# An antibody Fv against an SHSP domain-containing protein

This site poses a problem of mixed chemistry: leucine, isoleucine and phenylalanine side chains lie among lysines, arginines and glutamates, on helices and the loop between them. A binder must cover the greasy parts without stranding the charges. The target is an SHSP domain-containing protein from Actinomycetota, possibly a single domain of it.

Target: MMADGFNPQEMIDRFRERAEAVKKRNLPAVGGEERRLFIEQAERDFMDFSIISDASATLENGILTLSIDLRPPDSQSGEQG

Starting Fv: VH: QVQLVQSGAEVKKPGSSVKVSCKASGGTFRNYIISWVRQAPGQGLEWMGWIEVSSGYTNYAQKFQGRVIITADESSNTAYMELNSLKSEDTAVYYCAKIYADLEDLIQYLTGGGFDIWGQGTMVTVSS VL: DIVLTQTPLSLPVSLGDQASISCRSSQSLLNVFGDNLLHWYLQKPGQSPKLLIYKASNRYSGVPDRFSGSGSGTDFTLKISRVEAEDLGVYFCSQYRYDTPITFGAGTKLELK

The predicted pose of the binder on its target:
Amino acid sequence: MMADGFNPQEMIDRFRERAEAVKKRNLPAVGGEERRLFIEQAERDFMDFSIISDASATLENGILTLSIDLRPPDSQSGEQG
Amino acid sequence: QVQLVQSGAEVKKPGSSVKVSCKASGGTFRNYIISWVRQAPGQGLEWMGWIEVSSGYTNYAQKFQGRVIITADESSNTAYMELNSLKSEDTAVYYCAKIYADLEDLIQYLTGGGFDIWGQGTMVTVSS
Amino acid sequence: DIVLTQTPLSLPVSLGDQASISCRSSQSLLNVFGDNLLHWYLQKPGQSPKLLIYKASNRYSGVPDRFSGSGSGTDFTLKISRVEAEDLGVYFCSQYRYDTPITFGAGTKLELK
């Protein structure tokens, strides 16, 4: 039931959508420390969602494994034409 | 098209105060962040502070904290900068400038594109 | 505060020369969204500054394509491919991060030899 309906790549894609949605959050009508805390949470959310959105995933025997490569993009990319 | 028009030149004595106005036309004033930047003769640009018009939130550079008051009046589409306890080193051209930012959109606020519209500047001379 | 260091402070040129101006930041200006929050302005004598380049490399509306900005993090460059008389004046870099005071470089005067 859950394994049949669960697609790891779809979950990862939803995290990409969440990361993009952070950019479109309304700025609250408050200033000062409350705004700073709102912005800090938004930045953390964007980073967390973006990191997960870059994962590769396997699901075997009910165990989900996420692998995330945090190396700088220019260390390996761009060599394939 | 957005324009910012400032009040005229002023000559002040040390210890007095000055209040410079910055009237906006075009656009929607309540959505603006208005910054004040000064330039002493032959010198570079120095940020003094800003106001978010809709919320009234202000942020001042530490150097001016306690001496500067920035306000905005939505009914007249005008921002003001008041600088108190004037000294000769406060002699400068004072500019108002609009930050290229959208207060309703987080990414535009966080990644605003600098100052896209500037007033013409107001010369304030402080001499004994 | 974020310190912006411009070099050179004075840049004498002949019309038609290529010009290059450096701005170095004491802290990275790259935010979590991938934008470099550095901007370039030109101030001509007797005028207010005018925005040329925003977010390191984007030309503002009406700015000729002979102006280009580059760099990331802490090191930024403004280039003019062929200097024209209307390009003379003082160039400033500036940073705008929501969490720090706005600061400017000291300026680079582009002037005829």
């Amino acid at each position: 039931m859950m394994a049949d309906g669960f697609n790891p790549q779809e979950m990862i894609d939803r995290f990409r959508e969440r990361a993009e949605a952070v950019k479109k959050r309304n700025l609250p009508a408050v200033g000062g420390e409350e705004r700073r805390l709102f912005i800090e949470q938004a930045e953390r959310d964007f980073m967390d969602f973006s990191i997960i959105s870059d994962a590769s995933a396997t699901l075997e025997n009910g165990i989900l494994t996420l692998s995330i490569d945090l190396r700088p993009p220019d260390s390996q990319s761009g060599e394939q034409g | 098209q957005v324009q910012l028009v400032q009040s005229g030149a002023e000559v002040k004595k040390p210890g007095s105060s000055v209040k410079v106005s910055c009237k906006a036309s075009g656009g929607t004033f309540r959505n603006y962040i208005i910054s004040w930047v000064r330039q002493a003769p032959g010198q570079g640009l120095e940020w003094m502070g800003w106001i978010e018009v809709s919320s009234g939130y202000t942020n001042y550079a530490q150097k001016f904290q306690g001496r500067v008051i920035i306000t905005a009046d939505e009914s007249s589409n005008t921002a003001y900068m008041e600088l108190n306890s004037l000294k000769s080193e406060d002699t400068a051209v004072y500019y108002c400038a609009k930050i290229y930012a959208d207060l309703e959109d987080l990414i535009q606020y966080l990644t605003g594109g600098g100052f896209d519209i500037w007033g013409q500047g107001t010369m304030v001379t402080v001499s004994s | 505060d974020i310190v912006l260091t411009q070099t050179p402070l004075s840049l004498p040129v002949s019309l038609g020369d290529q010009a290059s101006i450096s701005c170095r930041s004491s802290q990275s200006l790259l935010n979590v969204f991938g934008d470099n929050l550095l901007h370039w302005y030109l101030q001509k004598p007797g005028q207010s500054p005018k925005l040329l380049i925003y977010k390191a490399s984007n030309r503002y509306s009406g700015v000729p394509d002979r102006f280009s900005g580059s760099g990331s993090g802490t090191d930024f460059t403004l280039k003019i491919s062929r200097v024209e008389a209307e390009d003379l004046g003082v160039y400033f870099c500036s940073q705008y991060r929501y969490d720090t005071p706005i600061t400017f470089g000291a300026g680079t005067k582009l002037e005829l030899k």

Every structure and outcome here is computed rather than measured. Numbering is sequential along each chain. HC and LC mark the binder's heavy and light chains, and unprefixed residues belong to the target.

Initially, CDR-H3 hydrogen-bonds to the backbone of Lys23 and Arg25 and packs against Leu27 and Ile39. CDR-H2 meets Gly31, Gly32 and Arg35, while the light chain covers the helix carrying Glu43 and Phe46. Each step mutates the reference, the best design so far.

## Step 1: HC I99D

HC Ile99, at the base of CDR-H3, has no steady target contact. Mutation to aspartate is predicted to improve binding, and the variant becomes the reference. HC Asp99 makes no steady contact either, and HC Tyr57 loses Gly32. The contacts do not explain the gain, which may come indirectly through loop shape.

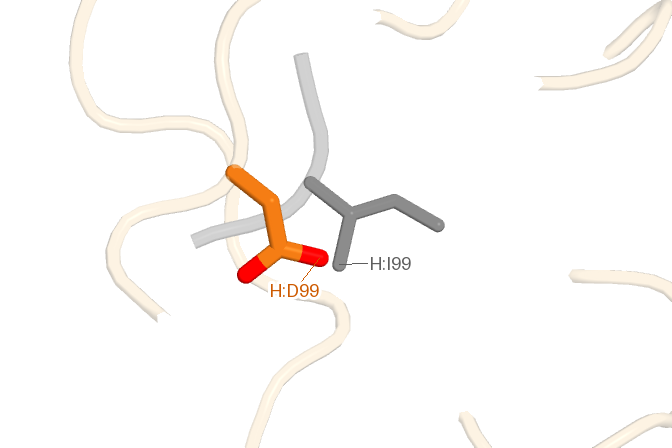
HC I99D, with no target residue near enough to draw; close-ups show old side chains in gray, new ones in orange and target residues in blue. Throughout, dashed lines are the polar contacts of just the one model drawn; a bond that most other predictions lack is treated as absent in the text.

## Step 2: HC Y57M/T111S

HC Tyr57 in CDR-H2 rests on Gly31, while HC Thr111 in CDR-H3 has no steady partner. After these mutations the binder is predicted to bind tighter, and both carry forward. HC Met57 packs against Val30, Gly31 and Arg35, HC Ser111 stays unengaged, and LC Val32 gains Phe46. Flexible methionine may follow the target's loop better than a ring, though the mutations are not separated.

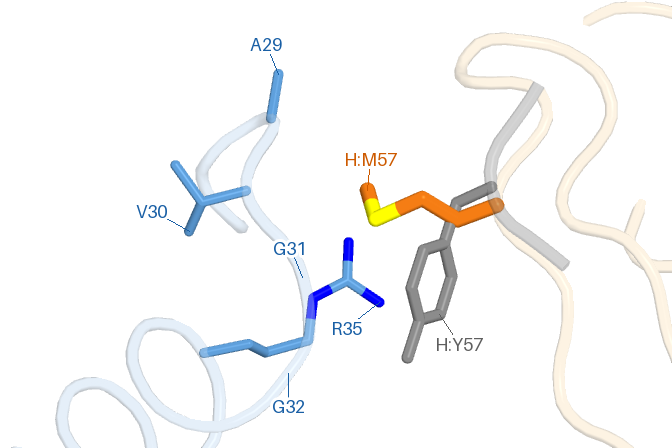
HC Y57M beside Val30, Gly31 and Arg35.

## Step 3: HC I107T with LC D99N

HC Ile107 packs on Lys23 and shares a backbone hydrogen bond with it; LC Asp99 in CDR-L3 has no steady contact. With both mutations, the target is expected to find a far looser partner. HC Thr107 only grazes Lys23, HC Leu106 loses its backbone bond there, and LC Val32 leaves Phe46. Threonine may be too small and polar to cover lysine's hydrocarbon stem, although LC Asn99, still unengaged, could contribute.

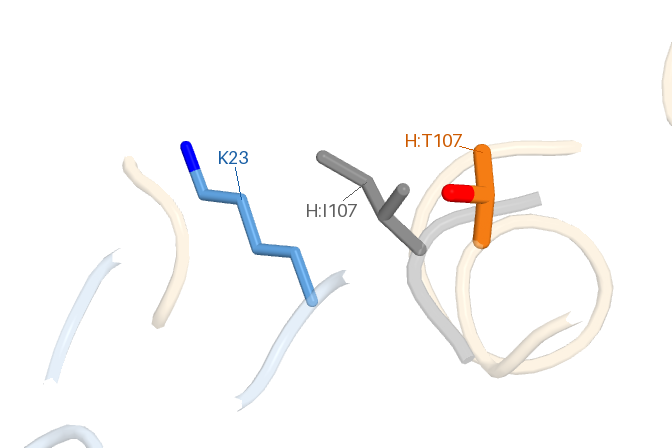
HC I107T beside Lys23.

## Step 4: HC S54F/I107Y

HC Ser54 in CDR-H2 has no steady contact, and HC Ile107 holds Lys23 as before. In this variant predicted recognition is better, making it the new reference. HC Tyr107 keeps the backbone bond and packing, HC Phe54 finds no steady partner, and LC Val32 loses Phe46. An aromatic face can suit a lysine side chain, but neither mutation can be credited alone.

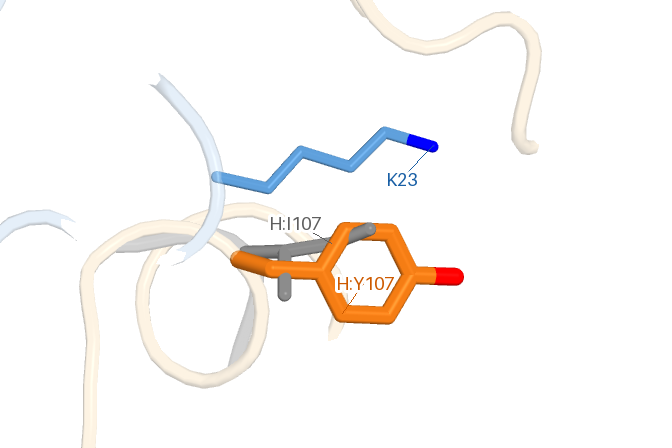
HC I107Y beside Lys23.

## Step 5: HC L103I/Y107V

HC Leu103 in CDR-H3 brushes Leu27, and HC Tyr107 lies against Lys23. The pair is predicted to weaken binding, so the reference stands. Yet HC Ile103 packs on Leu27, HC Val107 preserves both kinds of Lys23 contact, and LC Val32 regains Phe46. The contacts give no clear cause, though valine offers lysine less surface.

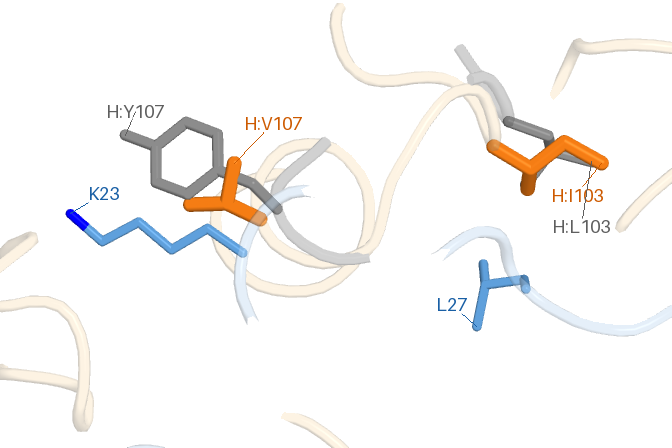
HC L103I/Y107V near Leu27 and Lys23.

## Step 6: HC E52S/M57T

In CDR-H2, HC Glu52 forms a salt bridge with Arg35, and HC Met57 covers Val30 and Gly31. After mutation, the binder is predicted to bind more loosely. HC Ser52 has no steady contact and HC Thr57 merely skims Arg35, although LC Val32 picks up Phe46. The shorter side chains give up charge pairing and loop packing together, and either loss could matter.

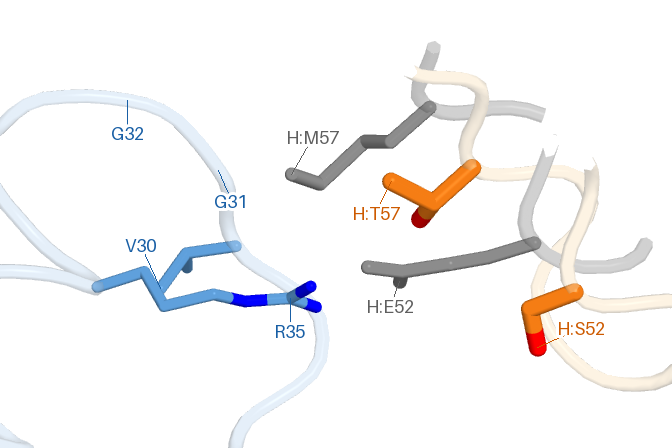
HC E52S/M57T near Val30, Gly31 and Arg35.

## Step 7: HC L106Q/Y109W

HC Leu106 makes backbone hydrogen bonds with Lys23 and Arg25, while HC Tyr109 packs on Leu27 and Ile39. The mutant is predicted to be a far looser partner. It has no reliable modelled pose, so new contacts cannot be described. Added polarity at one position or bulk at the other might unsettle CDR-H3.

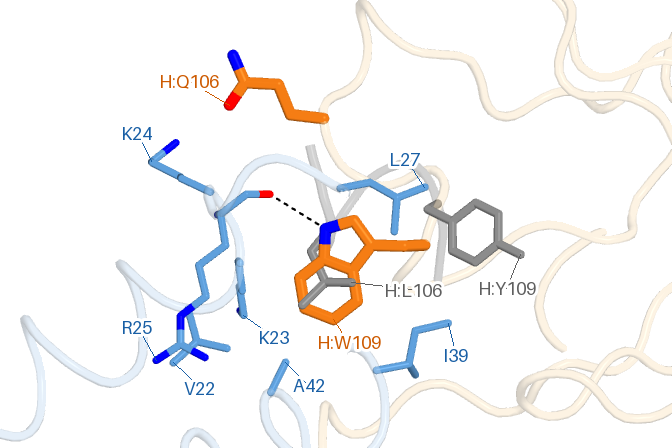
HC L106Q/Y109W with Lys23, Arg25, Leu27 and Ile39.

## Step 8: HC L110Q with LC Y98L

HC Leu110 in CDR-H3 and LC Tyr98 in CDR-L3 both pack against Ile39. Predicted recognition is poorer in this variant. LC Leu98 still reaches Ile39, but HC Gln110 hydrogen-bonds to Glu43 instead. A polar bond that competes with water may not repay the lost hydrophobic cover, and removing the light-chain ring may also cost something.

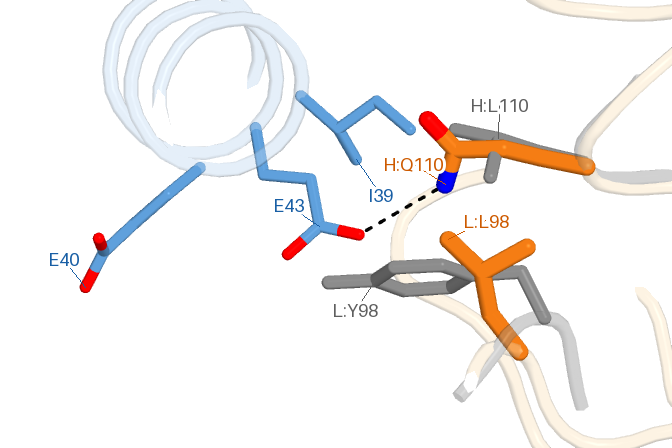
HC L110Q and LC Y98L near Ile39 and Glu43.

## Step 9: HC E104R with LC F33L

HC Glu104 in CDR-H3 brushes Asn26, while LC Phe33 in CDR-L1 packs on Lys23 and Phe46. These mutations are predicted to make binding much worse. HC Arg104 only skims Arg25, Asn26 and Leu27; LC Leu33 keeps both partners; HC Leu110 loses Ile39. Positive charge beside this basic stretch is a plausible liability, as is losing the aromatic ring.

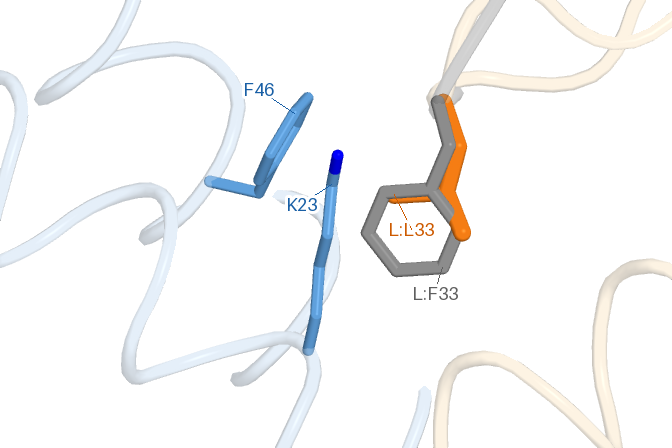
LC F33L beside Lys23 and Phe46.

## Step 10: HC S55E/M57W

HC Ser55 in CDR-H2 grazes Arg35, and HC Met57 covers Val30 and Gly31. After the mutations, the binder is expected to bind about as before, so the reference is kept. HC Glu55 packs on Ala29 without bridging to Arg35, and HC Trp57 retains methionine's partners. This edge appears to accept bulk, unless opposing effects cancel.

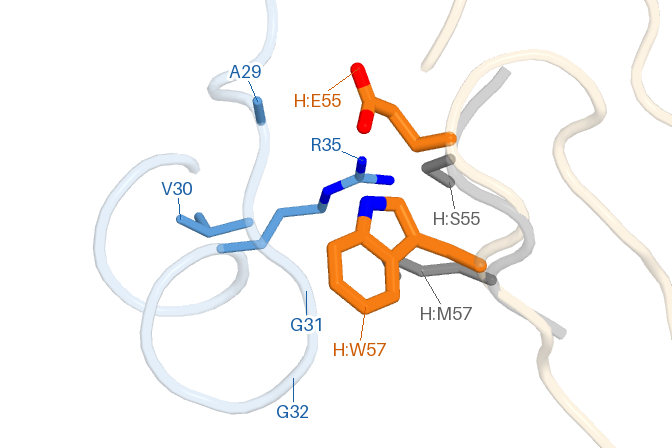
HC S55E/M57W near Ala29, Val30, Gly31 and Arg35.

## Step 11: HC Y109E

HC Tyr109 spans Leu27 and Ile39. With glutamate there, the target is expected to find a looser partner. HC Glu109 keeps Leu27 and forms a salt bridge with Arg35, and LC Val32 gains Phe46, but this position no longer packs on Ile39. The lone mutation suggests that nonpolar cover is worth more here than another charge pair.

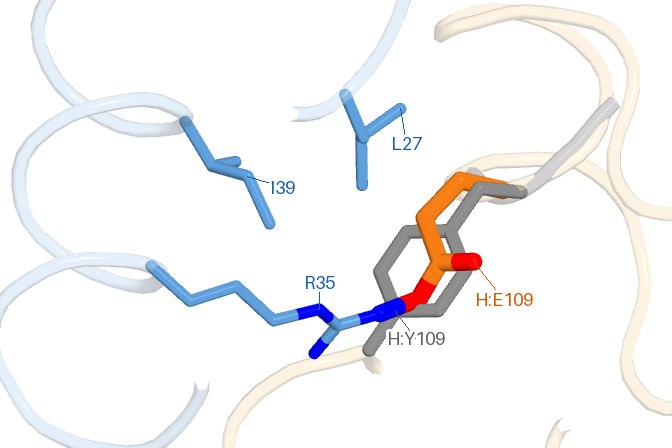
HC Y109E among Leu27, Arg35 and Ile39.

## Step 12: HC L106W with LC F33Y

HC Leu106 bonds to the backbone of Lys23 and Arg25, and LC Phe33 rests on Lys23 and Phe46. Predicted recognition is far poorer. HC Trp106 hydrogen-bonds to the same backbone and packs on Lys23, Arg25, Leu27, Phe38 and Ala42, while LC Tyr33 adds Glu43. However, HC Asp105 loses its packing on Lys24 and HC Tyr107 its backbone bond to Lys23, suggesting that the indole displaces its neighbours.

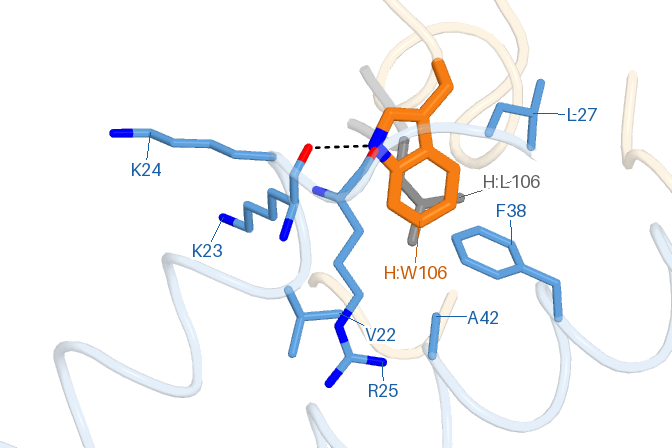
HC L106W among Lys23, Arg25, Leu27, Phe38 and Ala42.

## Step 13: HC S55P with LC F33H

HC Ser55 lightly touches Arg35, and LC Phe33 packs on Lys23 and Phe46. The mutations are predicted to weaken binding. HC Pro55 meets Ala29, LC His33 keeps both partners, HC Leu106 gains packing on Arg25 and Phe38, and LC Val32 gains Phe46. None of this explains the decline; histidine's polarity or proline's backbone constraint might.

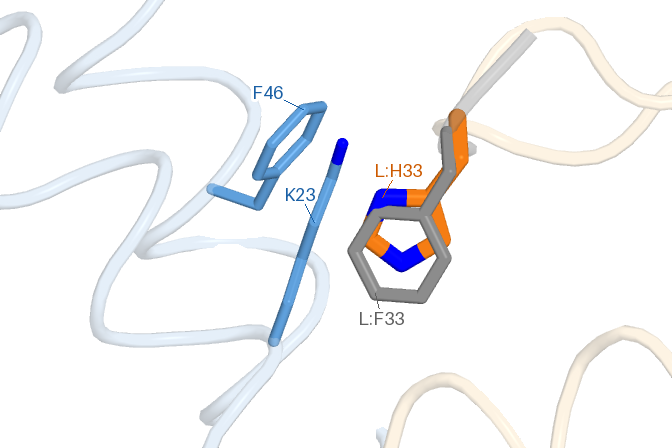
LC F33H beside Lys23 and Phe46.

## Step 14: HC L106V/Y109I

HC Leu106 pairs with the backbone of Lys23 and Arg25, and HC Tyr109 covers Leu27 and Ile39. After this change the binder is predicted to bind much as before, and the reference stays. HC Val106 preserves the backbone bonds and packs on Lys23, Arg25, Phe38 and Ala42. HC Ile109 keeps only Leu27, while HC Leu110 adds Glu43. Compact hydrophobic residues seem acceptable, with valine's packing perhaps offsetting the loss at Ile39.

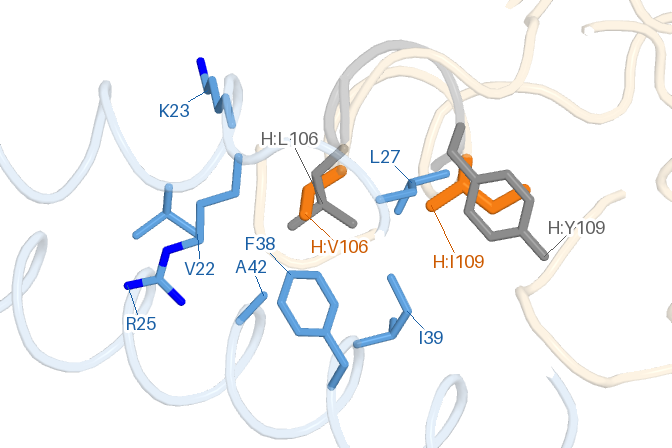
HC L106V/Y109I near Lys23, Arg25, Leu27, Phe38 and Ile39.

## Step 15: HC L106W

Here HC Leu106, with its backbone bonds to Lys23 and Arg25, is mutated alone. The target is expected to find a far looser partner. HC Trp106 packs on Val22, Arg25, Leu27, Phe38, Ala42 and Glu43 and keeps the Arg25 bond, but bonds to the backbone of Val22 instead of Lys23. Tryptophan alone could thus account for step 12, probably because its bulk disturbs the backbone pairing.

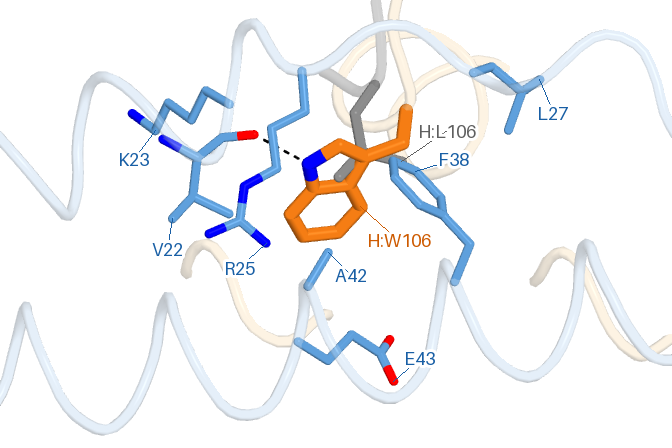
HC L106W among Val22, Lys23, Arg25, Phe38 and Ala42.

## Step 16: HC Y107W/Y109G

HC Tyr107 holds Lys23, and HC Tyr109 packs on Leu27 and Ile39. In this variant predicted recognition is much poorer. HC Trp107 maintains the Lys23 contacts and HC Leu106 gains Val22, but HC Gly109 scarcely reaches Leu27. Glycine strips hydrophobic cover and may loosen the loop, making it the likelier cause, although tryptophan is not tested separately.

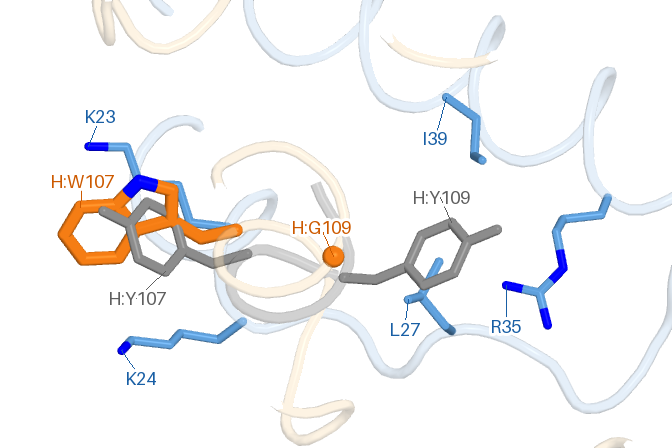
HC Y107W/Y109G near Lys23, Leu27 and Ile39.

## Step 17: HC D105A with LC F33N

HC Asp105 in CDR-H3 packs on Lys23 and Lys24 and forms a salt bridge with Lys24; LC Phe33 lies on Lys23 and Phe46. The mutations are predicted to make binding far worse, and the complex cannot be modelled with confidence. Removing both a carboxylate and an aromatic ring around these lysines plausibly undermines the site.

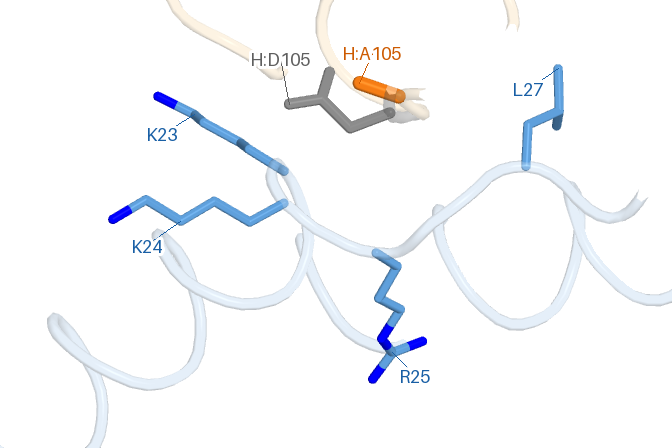
HC D105A with Lys23, Lys24, Arg25 and Leu27.

## Step 18: HC E52Q with LC F33V

HC Glu52 pairs with Arg35, and LC Phe33 packs on Lys23 and Phe46. After mutation, the binder is expected to bind far more loosely. HC Gln52 only brushes Arg35, LC Val33 retains both partners, and HC Leu110 loses Ile39, although LC Tyr98 gains packing and a hydrogen bond with Glu43. Glutamine keeps glutamate's shape without its charge, which may matter, but the smaller LC Val33 could share the blame.

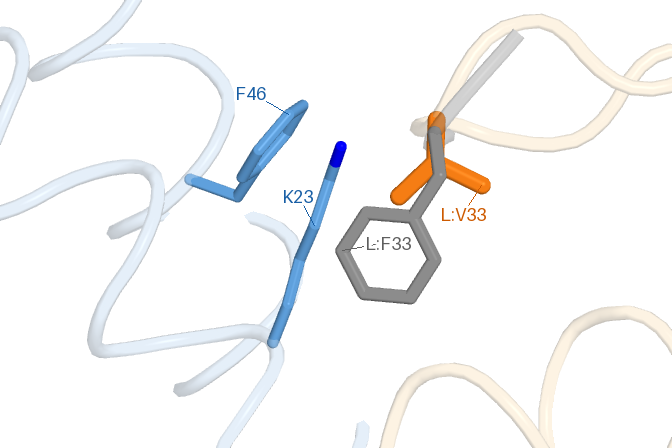
LC F33V beside Lys23 and Phe46.

## The final design and what the target wants

The best design is the reference from step 4, carrying HC S54F/Y57M/I99D/I107Y/T111S. It is predicted to bind far better than the starting Fv, with a confidently modelled interface.

Final Fv: VH: QVQLVQSGAEVKKPGSSVKVSCKASGGTFRNYIISWVRQAPGQGLEWMGWIEVFSGMTNYAQKFQGRVIITADESSNTAYMELNSLKSEDTAVYYCAKDYADLEDLYQYLSGGGFDIWGQGTMVTVSS VL: DIVLTQTPLSLPVSLGDQASISCRSSQSLLNVFGDNLLHWYLQKPGQSPKLLIYKASNRYSGVPDRFSGSGSGTDFTLKISRVEAEDLGVYFCSQYRYDTPITFGAGTKLELK

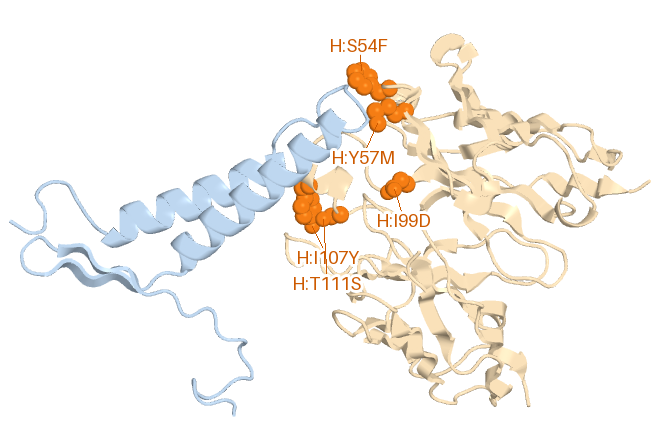
The final complex, with the target in pale blue, the binder in pale orange and the side chains changed from the start as orange spheres.

The predictions favor a CDR-H3 that pairs its backbone with Lys23 and Arg25. That calls for a modest aliphatic residue at HC 106, leucine or possibly valine, and tyrosine at HC 107 against Lys23. Leu27 and Ile39 want nonpolar cover, supplied by HC Tyr109, HC Leu110 and LC Tyr98. HC Met57 suits the Val30 and Gly31 edge, where tryptophan also seems tolerated.

Around this core, the predictions favor keeping HC Glu52 opposite Arg35, HC Asp105 opposite Lys24 and LC Phe33 against Lys23 and Phe46, though these are only ever mutated alongside another position. LC Val32 completes the rim at Glu43 and Met47.

The clearest things to avoid are tryptophan at HC 106 and glutamate at HC 109, each unfavorable alone. Paired mutations also caution against glycine at HC 109, threonine at HC 107, glutamine at HC 110 and arginine at HC 104. At this site, extra contacts seldom seem to repay disturbed backbone pairing or an uncovered hydrophobic patch.